Nanobody substitutions against a HigA family antidote protein

The target is the addiction module antidote protein, HigA family, from Acidaminococcus.

Target sequence: MSNTIVYEDGTAFHPGSYLEDLLDDWQMTPAQFAHKLGKPLETVDQLLAGEIPVDLELASKLEEATEISAAAWLNLQFMFDEKVEAHKK

Starting nanobody, numbered sequentially along its chain: ELQLVESGGGLVQAGGSLTVSCAASGDVESINVLGWSRQAPGKERELVAEITNDELIVYADTVKGRFTISRDNAKNTLYLQMNSLKPEDTAMYYCAAYTDRVSKIYKHWGQGTQVTVSG

The predicted pose of the binder on its target:
């Protein structure tokens, strides 16, 4: 699954695309981030690929690891879900 | 560029109430989350409350039931209504915002407004 979905009227960005850009800015590998996050590498890989949602527990871990608030991560997930839903029949 | 300006701080007696405000201007359409953090002397800055552009609200456990966050989107103004204030609520209160620009999220801080609770 892609962490970015392009529609004619806009783009849906999964929270994983935000994490991807953040790790690129930090020059940090997914494995290094998994250690910082306290989660398996598989979880980080799935998040980066847009394959798992950010729930409350993951958002809290992301806050600790990135200094971006849990509410911000949850809102990014909500915005992604809303855009995807708006483009279903 | 986004600007955040806090106001409404002051001296208040324990058990009292106070509302602080944060006016946002500039690049306000990129705001994803608005919130309040506070820093007491000799302590680390801590989250108090946040509200998303979708009206999801989060409070720190230490303020639940006493503080209410709200926003007026027409005025681009964030509020924190603080009731049942305690001396341990004494701190500099900072407005914060997260902005979202093409899968990048940025954090912005205001200058802060002092709240002092005596008694």
């Amino acid at each position: 699954m892609s962490n970015t979905i392009v529609y004619e009227d806009g783009t849906a960005f999964h929270p994983g695309s935000y994490l991807e850009d953040l790790l690129d800015d930090w020059q940090m590998t997914p494995a290094q981030f998994a250690h910082k996050l306290g989660k398996p590498l598989e979880t980080v890989d799935q998040l980066l690929a847009g394959e798992i949602p950010v729930d409350l527990e993951l958002a809290s871990k992301l806050e600790e690891a990135t200094e971006i608030s849990a509410a911000a991560w949850l809102n990014l997930q909500f915005m992604f879900d809303e855009k995807v839903e708006a483009h279903k029949k | 560029e986004l600007q955040l300006v806090e106001s409404g701080g002051g001296l208040v007696q324990a058990g009292g109430s106070l509302t602080v405000s944060c006016a946002a201007s500039g690049d306000v359409e990129s705001i994803n989350v608005l919130g309040w953090s506070r820093q007491a002397p000799g302590k680390e800055r801590e989250l108090v409350a946040e509200i998303t552009n979708d009206e999801l609200i989060v409070y720190a456990d230490t303020v639940k039931g006493r503080f209410t966050i709200s926003r007026d989107n027409a005025k681009n103004t964030l509020y924190l209504q603080m009731n049942s204030l305690k001396p341990e609520d004494t701190a500099m209160y900072y407005c914060a915002a997260y902005t979202d620009r093409v899968s990048k999220i940025y954090k912005h801080w205001g200058q802060g407004t002092q709240v002092t609770v005596s008694g």

Every structure and binding outcome described here comes from computation, and none has been measured in an experiment.

1. Q: What does Val33Trp, in the binder's CDR1, do to the starting design? A: It gives a predicted loss, so the start remains the parent sequence, the best design so far and the base for the next candidate. Neither version can be placed on the target with confidence, which leaves no contacts to explain the difference.

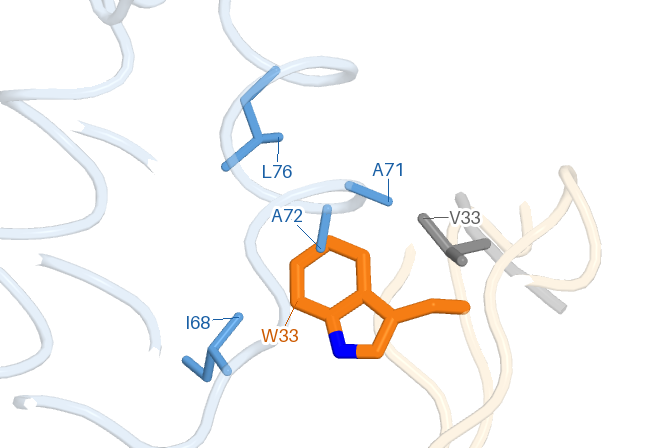
Val33Trp, with the old side chain in gray, the new one in orange, and target residues Ile68, Ala71, Ala72 and Leu76 in blue. Only one of the repeated predictions is pictured each time, with dashes for its possible hydrogen bonds; only those that persist from model to model count as bonds in the text.

2. Q: How does Asp100Phe, in CDR3, fare? A: The predicted gain is large, and this candidate becomes the parent sequence. With aspartate there is no reliable binding pose, whereas Phe100 settles against the target's Tyr18, Ala72, Asn75, Leu76 and Met79. These helical residues form a mostly nonpolar patch. An aromatic ring probably suits it because it covers that surface without the cost of pulling a charged carboxylate out of water.

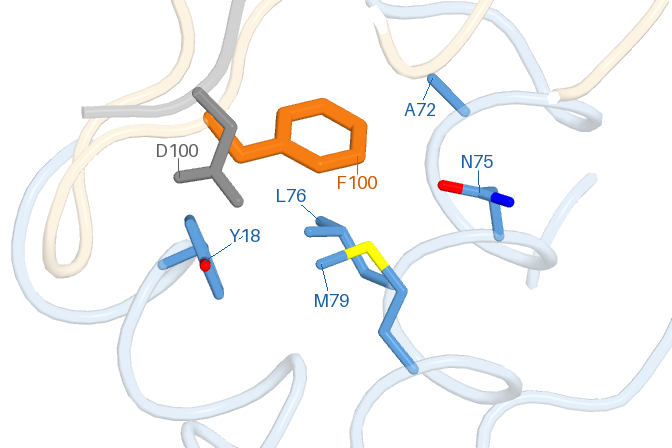
Asp100Phe beside target residues Tyr18, Ala72, Asn75, Leu76 and Met79.

3. Q: What follows from Asp54Glu, which lengthens an acidic side chain in CDR2? A: A predicted loss follows, and the substitution is dropped. Asp54 hydrogen-bonds to target Asn75 and rests against target Phe78, while glutamate keeps only the Phe78 contact. Binder Asn53 also loses its bond to Asn75, and binder Thr52 leaves target Ala71, although binder Ile105 picks up target Trp73. The charge is unchanged, so the extra methylene seems to upset a closely fitted polar arrangement.

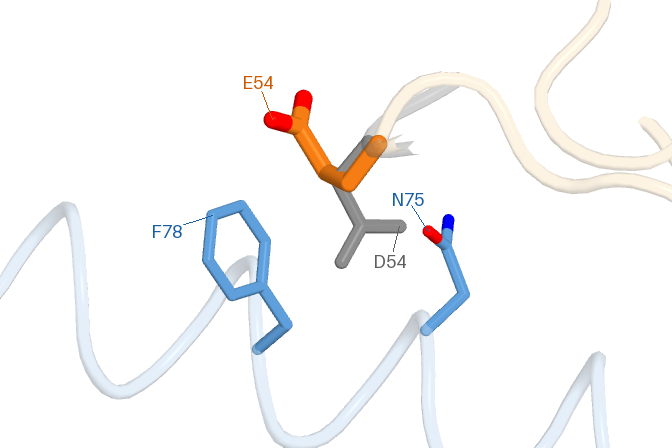
Asp54Glu with target residues Asn75 and Phe78.

4. Q: How does Val58Leu, further along CDR2, compare with the parent sequence? A: It brings a predicted gain and is carried forward. Valine only grazes target Ala71, but leucine lies against both Ala70 and Ala71 at the start of a target helix. Alanines project very little from a helix, so the longer nonpolar side chain likely supplies the reach needed to meet them.

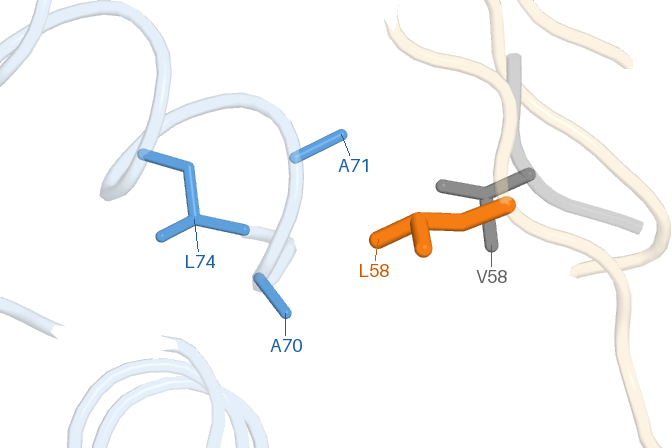
Val58Leu near target residues Ala70, Ala71 and Leu74.

5. Q: What is the effect of Thr52Ile in CDR2? A: The result is a large predicted loss, and threonine stays. Both side chains touch target Ala71 and Asn75, so the visible changes lie with the neighbours. Binder Asp54 loses its hydrogen bond to Asn75 and its contact with target Phe78, and binder Leu56 parts from target Leu74. Replacing a small hydroxyl with a bulkier hydrocarbon group may shift the loop against the helix.

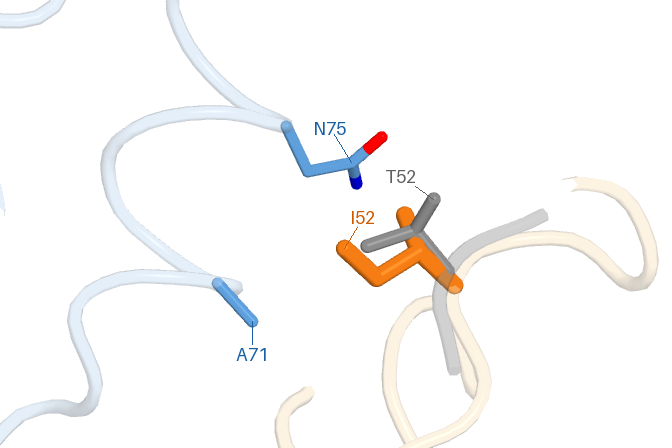
Thr52Ile alongside the target's Ala71 and Asn75.

6. Q: What happens with Ser103Pro in CDR3? A: This candidate shows a predicted gain and takes over as the parent sequence. Serine touches target Ser17 and hydrogen-bonds to target Asp21, whereas proline simply sits against Asp21. Next door, binder Val102 trades a backbone hydrogen bond to target Tyr18 for packing against that residue. The contacts alone do not explain a gain, but proline restricts the backbone and may hold the loop in a useful shape.

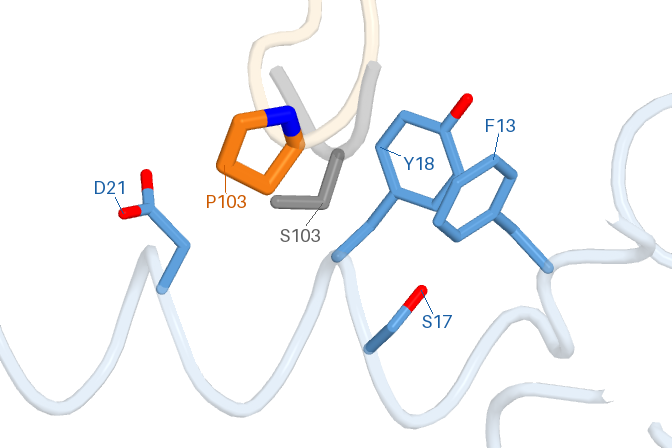
Ser103Pro with target residues Phe13, Ser17, Tyr18 and Asp21.

7. Q: How does Thr52Val, a CDR2 substitution that preserves size and branching, turn out? A: It produces a large predicted loss and is set aside. Valine still meets target Ala71 and Asn75, yet binder Asn53 and Asp54 both lose their hydrogen bonds to Asn75, and binder Val33 loses target Ala72. Bulk alone cannot account for both this and the isoleucine result. Each removes the threonine hydroxyl, which plausibly helps organize the polar part of the loop.

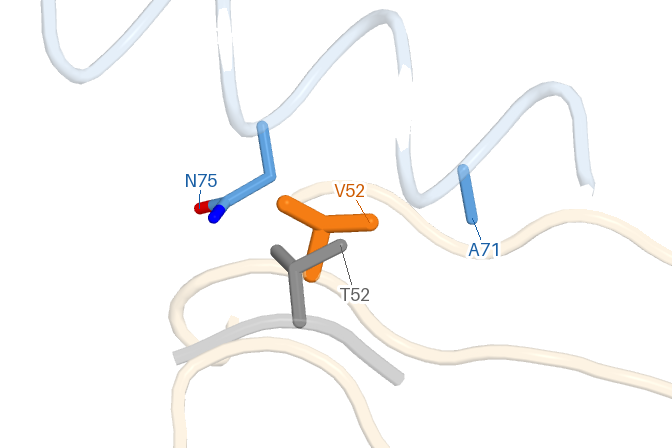
Thr52Val next to target residues Ala71 and Asn75.

8. Q: What does Lys104Asn do in CDR3? A: The predicted loss is large, so the parent sequence keeps lysine. Lys104 lies along target Asp21 and forms salt bridges with both Asp21 and Asp25, one helical turn apart. The shorter, neutral asparagine manages only a hydrogen bond to Asp21. This acidic pair appears to favor a positive charge on a long, flexible side chain.

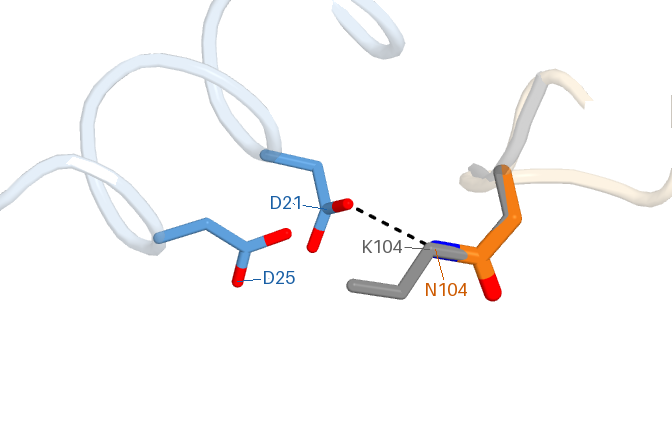
Lys104Asn with the target's Asp21 and Asp25.

9. Q: Where does Val102Met, in CDR3, stand against the parent sequence? A: The prediction is essentially unchanged, and valine is retained. Valine contacts target Phe13 and Tyr18, and methionine keeps both while also reaching target Ser17. The added contact may be too marginal to matter, or it may be offset by the cost of ordering a more flexible side chain.

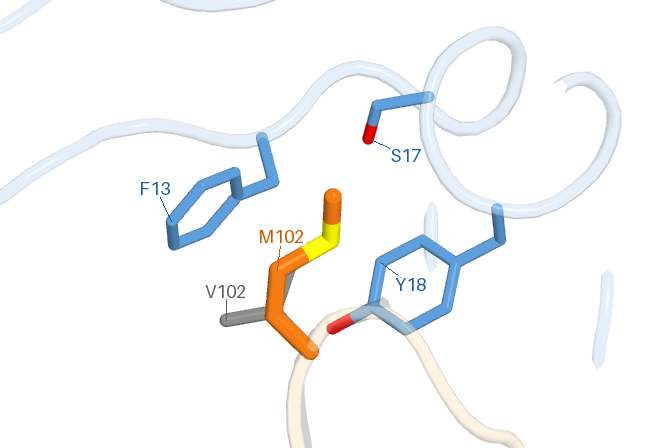
Val102Met beside target residues Phe13, Ser17 and Tyr18.

10. Q: What comes of Pro103Tyr in the same loop? A: It registers a predicted loss, leaving proline in place. Tyrosine keeps the contact with target Asp21 and adds target Phe13 and Ser17. Binder Arg101 gains a backbone hydrogen bond to target Tyr18, while binder Val102 stops packing there. Serine and tyrosine both touch more target residues than proline yet fare worse, which suggests that loop shape counts for more than side-chain contact here.

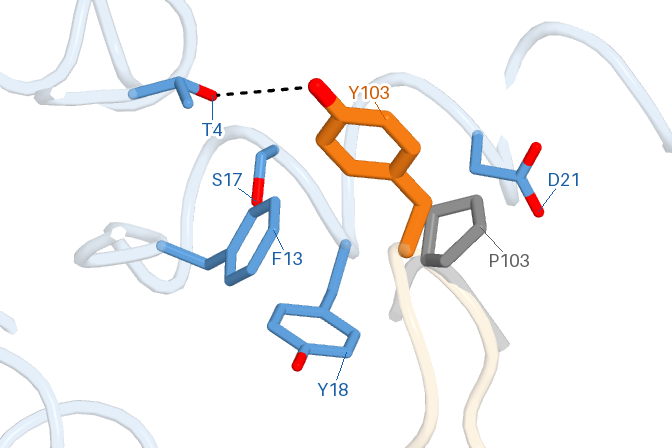
Pro103Tyr among target residues Thr4, Phe13, Ser17, Tyr18 and Asp21.

11. Q: How does the design respond to Phe100Gly in CDR3? A: It suffers a large predicted loss, and phenylalanine stays. Glycine has no side chain to replace the ring's contacts with target Tyr18, Ala72, Asn75, Leu76 and Met79, and the candidate has no dependable pose. Aspartate at this position also leaves the pose uncertain, so the ring probably acts as an anchor for the interface.

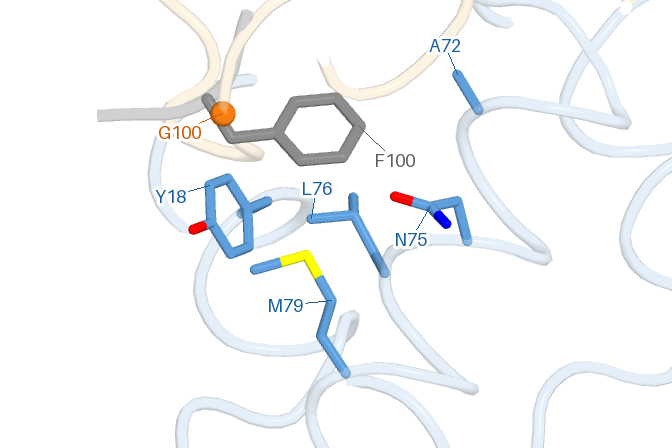
Phe100Gly overlaid on the parent sequence's pose, with target residues Tyr18, Ala72, Asn75, Leu76 and Met79.

12. Q: What is the outcome of Asn53Tyr in CDR2? A: The outcome is a predicted loss, and the parent sequence stands. Asn53 hydrogen-bonds to target Asn75, whereas tyrosine only brushes Asn75 and nearby Phe78. The short amide seems well matched to its partner, and the larger ring gives up that bond without finding solid packing in return.

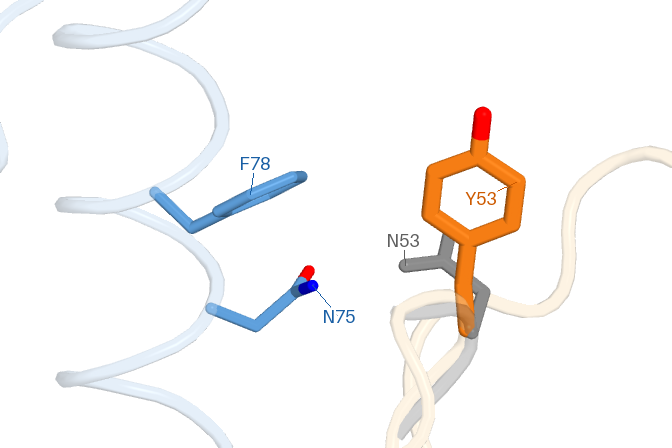
Asn53Tyr near the target's Asn75 and Phe78.

13. Q: How does Lys104Tyr, in CDR3, fare? A: A predicted loss keeps it out of the parent sequence. Like lysine, tyrosine rests against target Asp21, but it cannot form the salt bridges to Asp21 and Asp25. The retained packing may be why the setback is milder than with asparagine. Both neutral replacements point to the positive charge as the valuable feature.

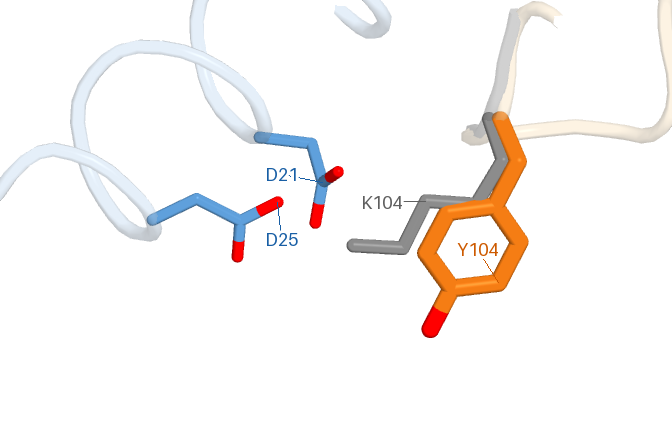
Lys104Tyr alongside target residues Asp21 and Asp25.

14. Q: What does Asp54Leu, a nonpolar substitution in CDR2, bring? A: It brings a predicted loss, and aspartate is kept. Leucine touches target Asn75 and Phe78 but cannot make the aspartate's hydrogen bond to Asn75. Binder Thr52 gains a bond to that asparagine, while binder Val33 and Phe100 lose contact with it. Taken with the glutamate result, this suggests that position 54 needs both a hydrogen-bonding group and a short reach.

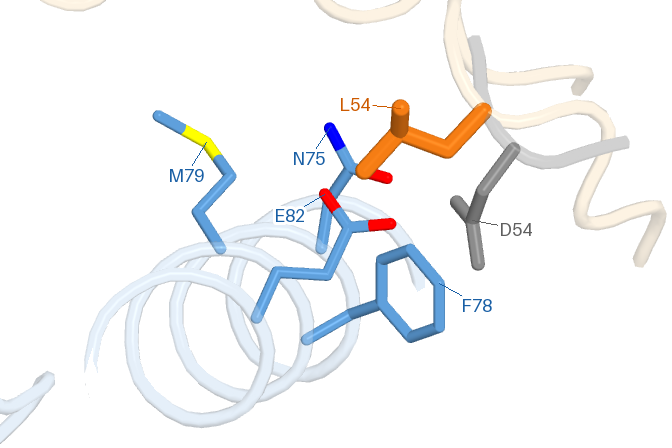
Asp54Leu with target residues Asn75, Phe78, Met79 and Glu82.

15. Q: How does Asn32Tyr, in CDR1, compare? A: The comparison shows a predicted loss, so it is not adopted. The binder's asparagine hydrogen-bonds to target Asn75, and tyrosine exchanges that bond for contact with target Met79. As at binder positions 53 and 54, a direct bond to Asn75 appears to be worth more than what replaces it.

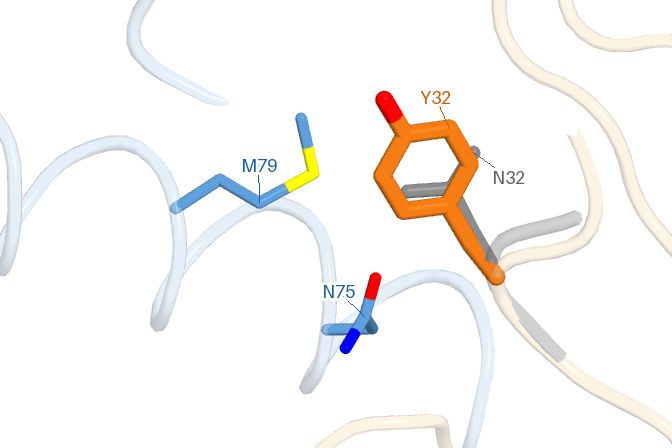
Asn32Tyr beside the target's Asn75 and Met79.

16. Q: What happens when Val102Gly removes a CDR3 side chain? A: The prediction stays about level, and the parent sequence keeps valine. Packing against target Phe13 and Tyr18 gives way to a backbone hydrogen bond to Tyr18, and binder Pro103 shifts its contact from target Asp21 to Phe13. These adjustments may compensate for the missing side chain. With methionine also neutral, position 102 looks tolerant of different sizes.

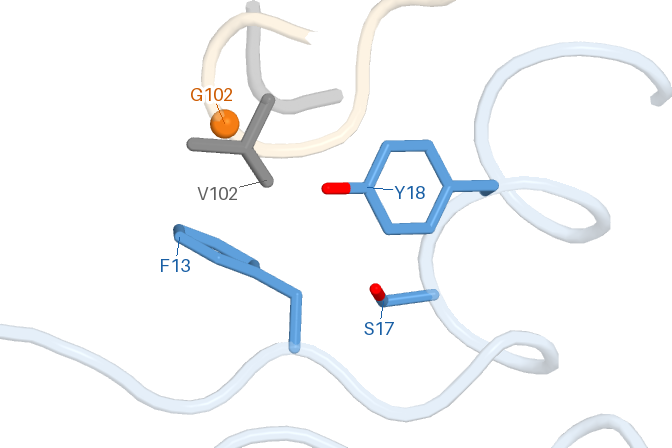
Val102Gly near target residues Phe13, Ser17 and Tyr18.

17. Q: What is the effect of Tyr98Val, earlier in CDR3? A: A large predicted loss results, and tyrosine remains. Tyr98 lies against target Ile68, Ser69 and Ala72, where a loop runs into a helix, and hydrogen-bonds to the Ser69 backbone. The valine candidate cannot be placed reliably, so its contacts are unknown. A short side chain with no hydroxyl presumably supplies neither the reach nor the bond.

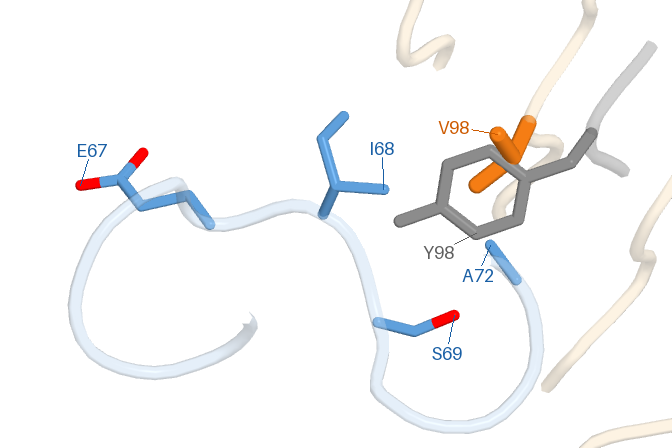
Tyr98Val with target residues Glu67, Ile68, Ser69 and Ala72.

18. Q: How does Ile105Lys, in CDR3, turn out? A: It incurs a large predicted loss and is discarded. Ile105 nestles against target Tyr18, Ile68 and Leu76, and with lysine the pose becomes uncertain. Burying a charge among these hydrophobic side chains is the likely problem. Lysine suits the adjacent position 104, but there it faces the target's aspartates.

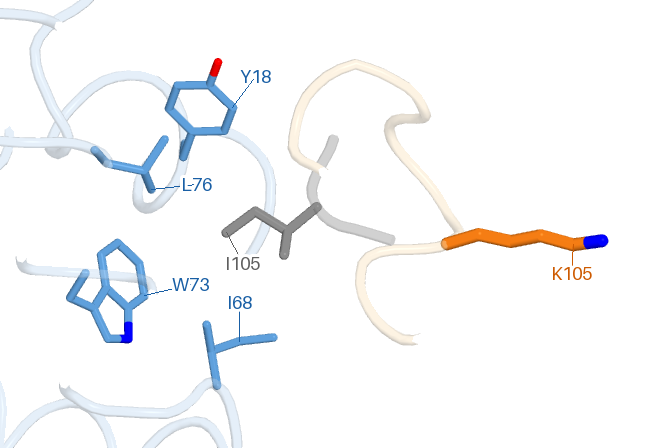
Ile105Lys overlaid on the parent sequence's pose, with target residues Tyr18, Ile68, Trp73 and Leu76.

19. Q: What does Val33Trp do in CDR1 of the current parent sequence? A: Here it causes a large predicted loss, and valine is retained. Val33 fits against target Ala71, Ala72 and Asn75, while the tryptophan candidate has no trustworthy pose. Valine's close approach to the helix probably leaves too little room for an indole ring, a reading consistent with the loss in the starting design.

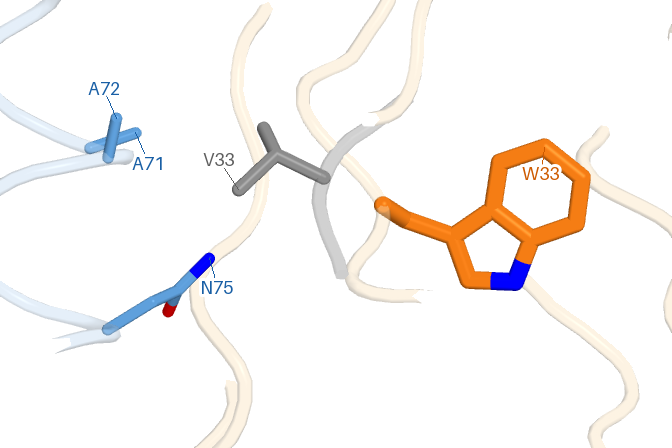
Val33Trp next to target residues Ala71, Ala72 and Asn75.

The best design overall is candidate 6, Val58Leu+Asp100Phe+Ser103Pro, which shows a large predicted gain over the start and has a confidently modelled interface.

Final sequence: ELQLVESGGGLVQAGGSLTVSCAASGDVESINVLGWSRQAPGKERELVAEITNDELILYADTVKGRFTISRDNAKNTLYLQMNSLKPEDTAMYYCAAYTFRVPKIYKHWGQGTQVTVSG

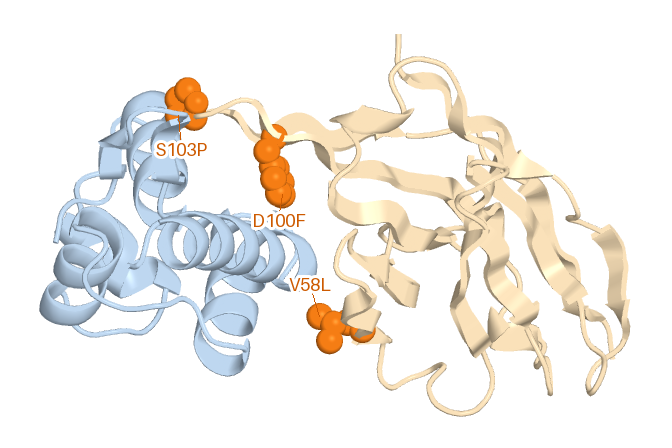
The whole final complex, with the target in pale blue, the binder in pale orange and the side chains that differ from the start as orange spheres.

Against this target, the predictions favor a binder with an aromatic and hydrophobic core in CDR3. Phe100 and Ile105 cover the nonpolar surface around target Tyr18 and Leu76, while Tyr98 combines packing with a bond to the backbone of target Ser69. Beside that core, they favor a long, positive side chain at binder position 104 for target Asp21 and Asp25, and proline at 103, probably for loop shape. Position 102 accepts glycine, valine or methionine about equally.

In CDR1 and CDR2, the predictions favor short polar side chains around target Asn75. Binder Asn32, Asn53 and Asp54 bond to it, with Thr52 apparently supporting them. The target's alanines at 70 to 72 are best met by a compact valine at binder position 33 and the longer leucine at 58. Binder Glu50 and Leu56 also touch the target, but no candidate tests their importance.

The changes to avoid, according to the predictions, are a charge at binder position 100 or 105, removal of the ring at 98 or 100, a neutral residue at 104, great bulk at 33, loss of the hydroxyl at 52, and larger or nonpolar side chains that sacrifice a hydrogen bond to target Asn75.